# Fitting a minibinder to a cyanobacterial protein

The surface covered by this binder ran from an extended loop near the target's N-terminus, across a short helix and a hydrophobic loop, to an acidic patch and two strands. The target was a putative restriction endonuclease domain-containing protein from Cyanobacteriota, and the binder was a helical miniprotein of 65 residues.

Target sequence: MTTTELRLWTVDEYHRMIEADILTTEDRVELLEGQIIQMSPQQPPHAATTQRTFNYLNHLLVGIAFLRMQLPITLYPNSEPEPDIAVVRIKSREYIDGHPTADDIFLLIEVADRTLNSDRTSKARIYAQARIAEYWIVDVNARQIYVLREPGEETYQQEIILDGNAKLSLLAFPEIEVEVSQMFL

Starting binder: MTPYEELRAAFAAYLKEEGFSPEESARLMRFLDSFVDPDDPDGYDEFLETFKALARIIRERRARR

Backbone model:
Amino acid sequence: MTTTELRLWTVDEYHRMIEADILTTEDRVELLEGQIIQMSPQQPPHAATTQRTFNYLNHLLVGIAFLRMQLPITLYPNSEPEPDIAVVRIKSREYIDGHPTADDIFLLIEVADRTLNSDRTSKARIYAQARIAEYWIVDVNARQIYVLREPGEETYQQEIILDGNAKLSLLAFPEIEVEVSQMFL
Amino acid sequence: MTPYEELRAAFAAYLKEEGFSPEESARLMRFLDSFVDPDDPDGYDEFLETFKALARIIRERRARR
Repeated sequence: MTTTELRLWTVDEYHRMIEADILTTEDRVELLEGQIIQMSPQQPPHAATTQRTFNYLNHLLVGIAFLRMQLPITLYPNSEPEPDIAVVRIKSREYIDGHPTADDIFLLIEVADRTLNSDRTSKARIYAQARIAEYWIVDVNARQIYVLREPGEETYQQEIILDGNAKLSLLAFPEIEVEVSQMFL
Repeated sequence: MTPYEELRAAFAAYLKEEGFSPEESARLMRFLDSFVDPDDPDGYDEFLETFKALARIIRERRARR
């Protein structure tokens, strides 16, 4: 092994890299637990499922929540991921002054084509430690979703797997019915 | 050379070996200078490897173009 461990970057340091043009939007990176991680290229099943899920939920939640697709969220002190979908509070300035933080977030969704293991492990840890109340993983290949709730110290304490004709609601919006089948082609 | 000067020289040499432009190198060197305390060399090895890792990400972007 190299004899030297890497220093973990903070969100503030990561933002300084962007402001100094060290990192640009062309770099397609996330800050995850203090490490800058390059994002993998999207394959068509992932892209199609992400777009379909976004369109469906955006329609259901119009006027109720603000939806963001593959845009950063800031999870102090050491993470700024780009989740496939974030359901966040409506704000009059629409986050022009800064990315959503944990208190702004109702639900995060990752669409898993080839990333199911990391979405269920490292991403779940990051989101639970940031106290994100609800996290869904949309499993493209199995055509099912993992619904993760009750963030603990290392991961979520509740996991429900739904498929087919199952229906659910977001914790934040119990009156809005979501049909699992609508997320898949 | 001071430990600080050695750190800067090592990173500059790395950037040259990896083919960074003078403009990119200058930005990365200024960024390193903004983080490093010249009078506190504890952690310089960690800093050097961390900045090399950052540079590798940027080089990978160039390779994709």

The binder met the target through its second and third helices. Each round added mutations to the reference, meaning the best design up to that point. All structures and shifts in binding came from computation, and none from experiment.

## The hydrophobic centre and its rim

Round 1 combined F35Q with R61K and was expected to reduce affinity. The binder's Phe35 had rested against target Trp9, Glu13 and Arg16, whereas glutamine only grazed the last two. Binder Arg61 had formed a hydrogen bond to target Thr24 and a salt bridge to Asp27. Lysine gave up both, bonding instead to the Asp27 backbone and touching Gln38. Either mutation could have been costly.

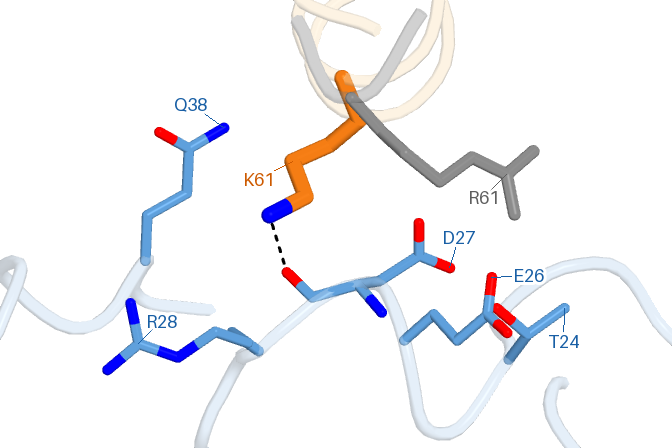
R61K beside target Thr24, Asp27 and Gln38, with the old side chain gray, the new one orange and target residues blue. Dashes in these pictures mark polar contacts in a single prediction; the description keeps to bonds found in a majority of the models.

In round 2, E46P and I58V left predicted affinity about the same, and the reference stood. Binder Glu46 had lain against target Leu6 and Arg7, and binder Ile58 against target Ile22. Both replacements made only glancing contact, suggesting that the starting design depended little on this packing.

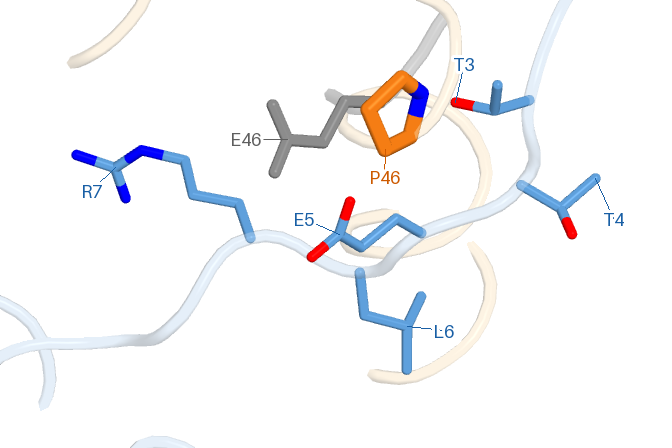
E46P alongside the target stretch from Thr3 to Arg7.

A reduction in affinity was expected from round 3, F51A with A53E. Alanine removed the ring that had met target Trp9, and glutamate failed to keep binder Ala53's contact with target Leu6. Binder Phe31 also lost target Arg16. A gap beside the large tryptophan ring was a plausible cause, though the two mutations were not separated.

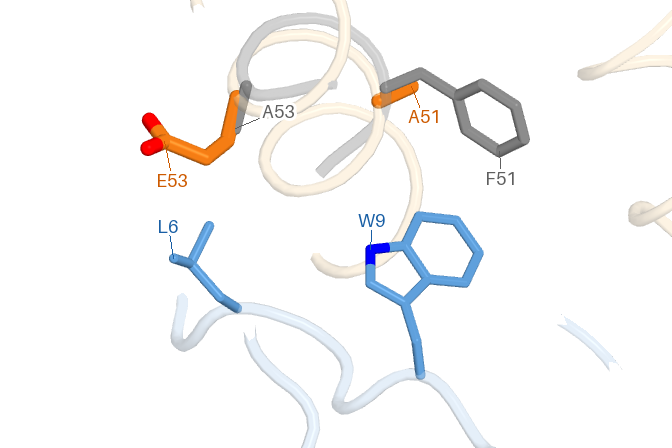
F51A and A53E with target Leu6 and Trp9.

Round 4 introduced F35L and T50S, which were expected to enhance affinity and became part of the reference. Leucine kept phenylalanine's target partners, Trp9, Glu13 and Arg16. Serine, which is threonine without its methyl group, retained the hydrogen bond to the target's Arg7 backbone and the Trp9 contact, but stopped packing against Arg7. Smaller side chains may have settled in more easily, although the contacts did not reveal why the pair helped.

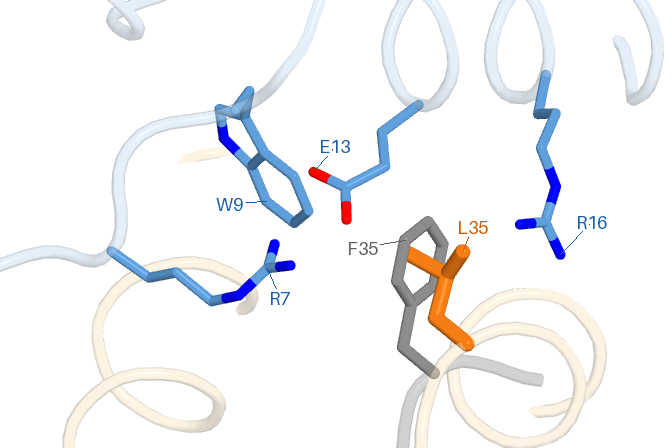
F35L among target Arg7, Trp9, Glu13 and Arg16.

## The target's short helix

R27I and L35Y, in round 5, were expected to reduce affinity sharply. Binder Arg27 had touched target Asp21 and Ile22, while isoleucine kept only Ile22 and removed a positive charge near the aspartate. Tyrosine lost leucine's contact with target Trp9, and binder Leu28 parted from target Ile22. Since phenylalanine had reached Trp9 from this position, tyrosine's hydroxyl may have been more troublesome than its ring.

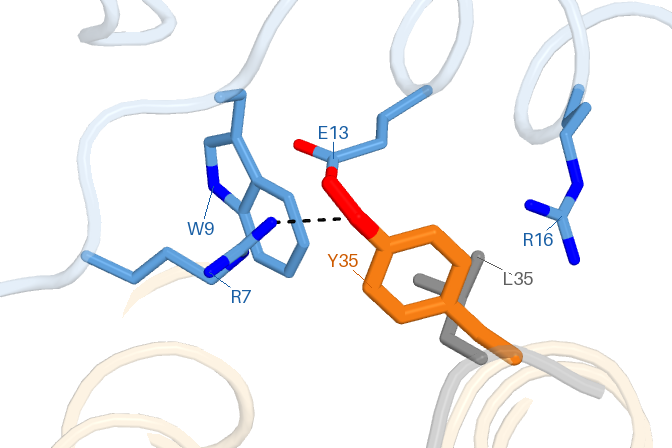
L35Y with target Trp9, Glu13 and Arg16.

Round 6 paired F31N with E46D, for a large expected reduction in affinity. Binder Phe31 had spanned target Arg16, Met17 and Ile22, but the small, polar asparagine reached only Ile22. Aspartate merely brushed target Arg7, where glutamate had packed. Binder Ser34 also lost its hydrogen bonds to target Arg16, so the missing ring may have unsettled its neighbours.

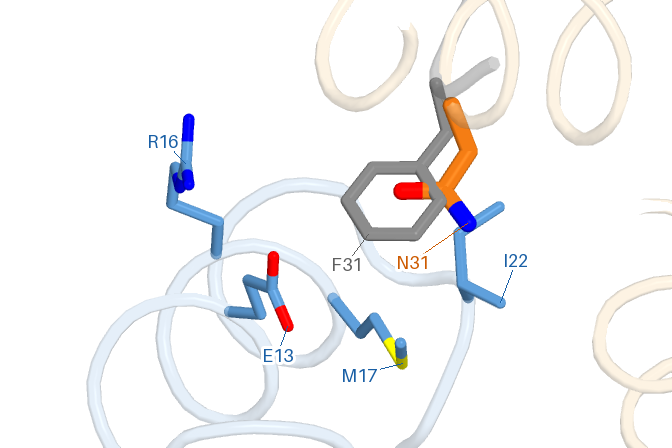
F31N facing target Arg16, Met17 and Ile22.

## Along the binder's third helix

Affinity was expected to fall with E49H and I57T in round 7. Histidine kept glutamate's contact with target Thr4 and added Leu6, while threonine scarcely reached target Ile36, against which isoleucine had packed. Binder Glu46 also came away from target Arg7. The added loop contact apparently could not offset the packing lost elsewhere.

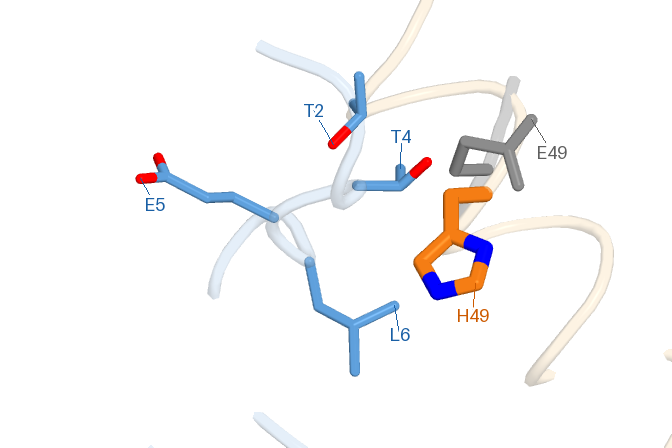
E49H near target Thr4, Glu5 and Leu6.

Round 8, L35Q with R61Y, was expected to reduce affinity greatly. Glutamine again lost target Trp9. Tyrosine lay against target Asp27, Val29 and Gln38, but lacked arginine's salt bridge and its hydrogen bond to Thr24. Binder Arg62 took over a bridge to target Asp27, while binder Ser34 lost its bonds to target Arg16. As in round 1, positions 35 and 61 changed together, leaving their shares unknown.

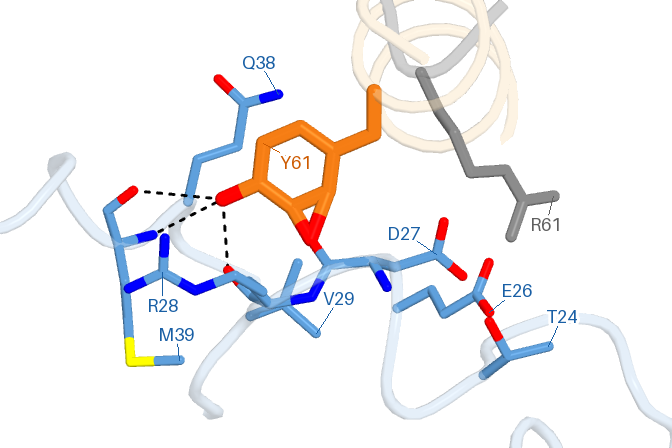
R61Y with target Thr24, Asp27, Val29 and Gln38.

For R27E and L54N in round 9, a steep reduction in affinity was predicted. The binder could not be placed reliably, so its new contacts were unknown. Previously, binder Leu54 had nestled against target Met17, Ile22 and Leu23, and binder Arg27 had adjoined target Asp21. An amide in that greasy patch and a negative charge beside the aspartate were both plausible liabilities.

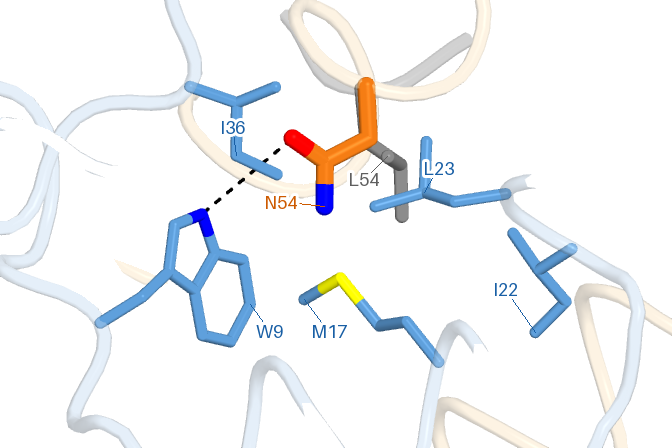
L54N with target Met17, Ile22 and Leu23.

Round 10 brought L28S and I57W, with little expected effect on affinity, and neither was kept. Serine retained only a trace of leucine's contact with target Ile22. Tryptophan extended isoleucine's coverage from target Ile36 to Val29 and Gln38 as well. Broader packing on the strands may have balanced the loss, though several other contacts also shifted.

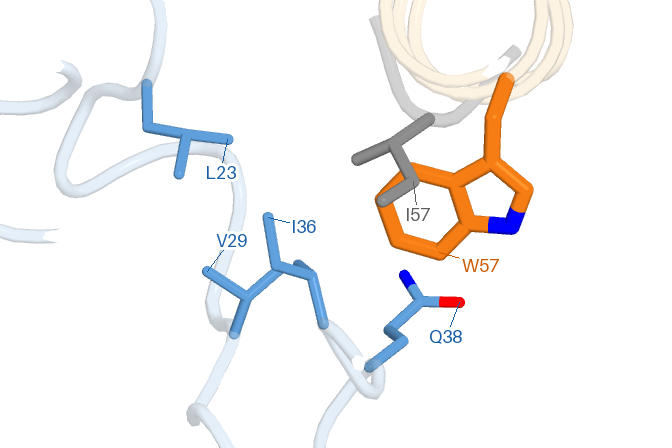
I57W against target Val29, Ile36 and Gln38.

## The loops on either side of the short helix

With R27K and F47M, round 11 was expected to enhance affinity, and this design became the reference. Where arginine had packed against target Asp21 and Ile22, lysine formed a salt bridge to Asp21. Methionine kept phenylalanine's contact with target Arg7, against which binder Ser50 now packed too. The charge pair was an appealing explanation, but the flexible methionine may have contributed, and the binder's second helix actually lost some contacts.

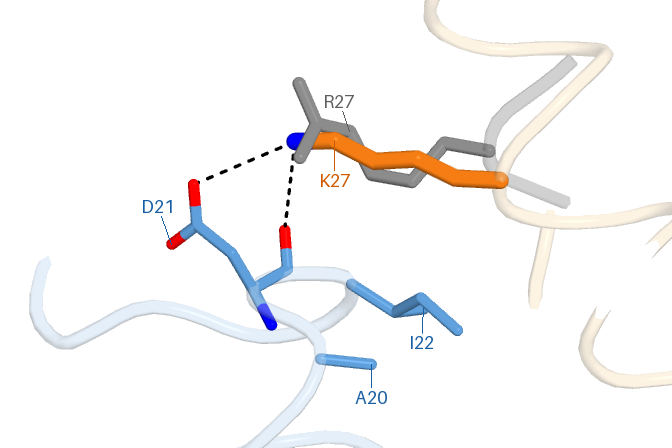
R27K beside target Ala20, Asp21 and Ile22.

Round 12 tested A10S and E46P, which were expected to reduce affinity. Position 10, in the binder's first helix, had no stable target contact before or after. Binder Glu46 rested on target Glu5 in this reference, and proline only skimmed Glu5 and Arg7. Proline also lacks the backbone NH used in helical hydrogen bonds, but round 2 suggested that any cost depended on the surrounding sequence.

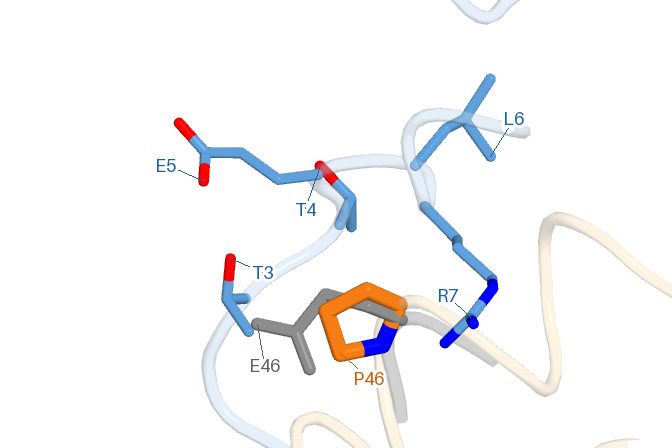
E46P near target Glu5, Leu6 and Arg7.

A53Q and I58V were predicted to lower affinity in round 13. Glutamine reached target Leu6, which alanine no longer touched steadily. Valine, like isoleucine, was only at the fringe of target Ile22, and it lost a faint contact with Asp27. Binder Ser50 stopped packing against target Arg7, while contacts appeared elsewhere. These mixed changes offered no clear explanation.

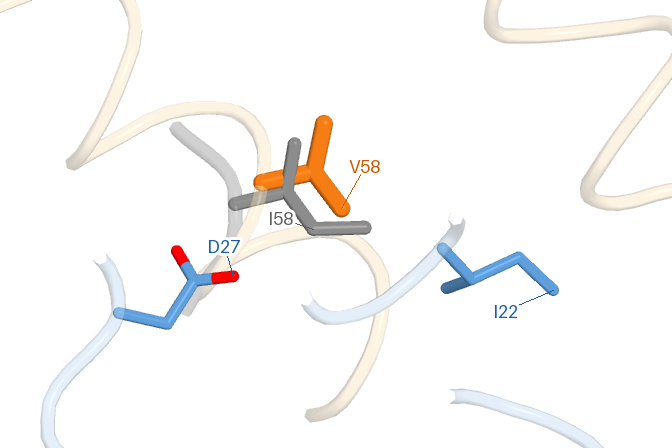
I58V with target Ile22 and Asp27.

In round 14, E18Q and F51M were expected to leave affinity essentially unchanged, so the reference stayed. Binder position 18 remained out of the interface, and methionine took over phenylalanine's packing against target Trp9. Together with round 3, this suggested that position 51 needed hydrophobic bulk more than an aromatic ring.

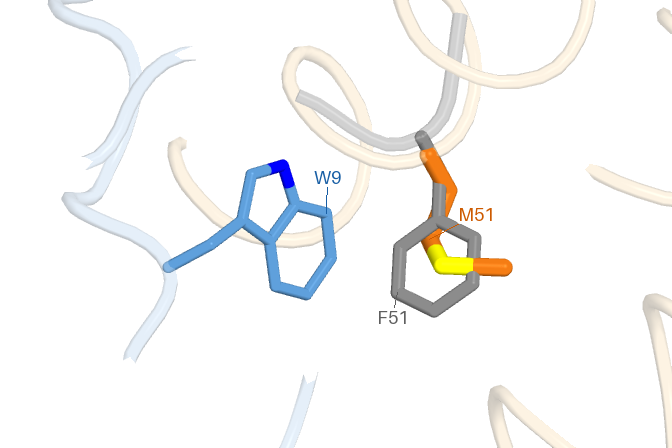
F51M next to target Trp9.

Round 15 joined E46P to A53Q and was expected to reduce affinity. Proline loosened the contact with target Glu5, and glutamine again gained Leu6. Several peripheral contacts appeared, but binder Leu54 lost target Leu23. That central packing may have been worth more than the additions at the edge.

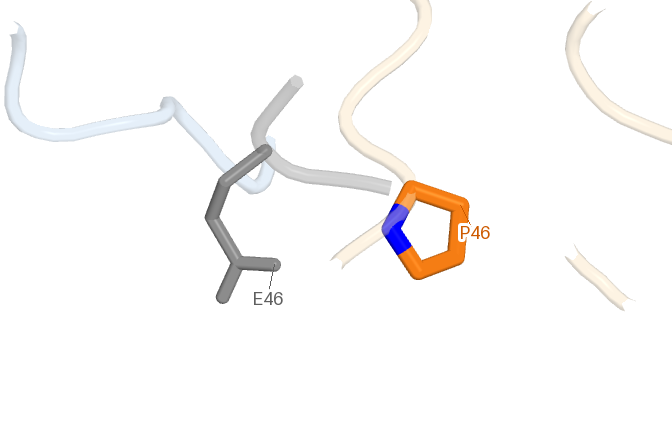
E46P, with the previous binder superimposed on the new pose.

Reduced affinity was also expected in round 16, from E6Q with E46P. Binder position 6 made no lasting target contact in either form, and proline lost glutamate's contact with target Glu5. Binder Leu54 again parted from target Leu23, although binder Ile57 picked it up and binder Arg61 gained a salt bridge to target Glu26. Proline, shared with rounds 12 and 15, was the likelier cause.

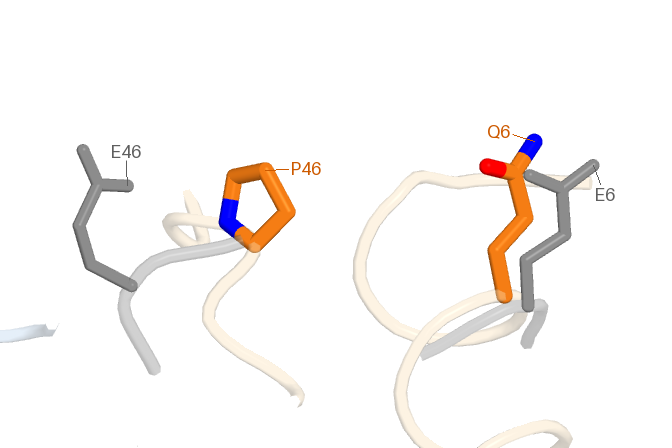
E46P and E6Q, with the previous binder overlaid on the new pose.

## The whole interface

The best design came from round 11 and carried R27K, F35L, F47M and T50S. Its affinity was expected to be greatly enhanced over that of the starting binder.

Final binder: MTPYEELRAAFAAYLKEEGFSPEESAKLMRFLDSLVDPDDPDGYDEMLESFKALARIIRERRARR

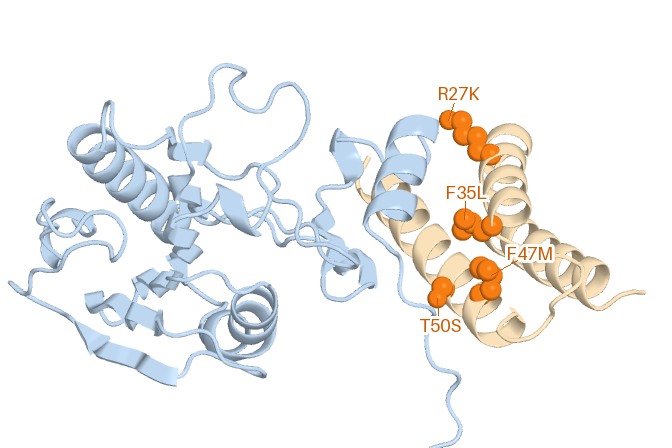
The final complex, with the target pale blue, the binder pale orange and side chains that differ from the start as orange spheres.

Because mutations came in pairs, preferences at single positions remained inferences. The predictions favored a hydrophobic centre over target Trp9, Met17, Ile22 and Leu23, supplied by binder Phe31, Leu35, Leu54 and either phenylalanine or methionine at 51. A large nonpolar side chain at binder position 57 suited target Ile36, while binder Met47 and the small hydroxyl-bearing Ser50 suited target Arg7.

Around that centre, they favored positive charges facing the target's acids, with binder Lys27 at target Asp21 and binder Arg61 at target Asp27. They disfavored designs with polar replacements at binder positions 31, 35, 54 or 57, including tyrosine at 35, and those with alanine at 51, longer polar side chains at 53, no positive charge at 27 or a replacement for Arg61. In the final sequence, they also argued against proline at 46.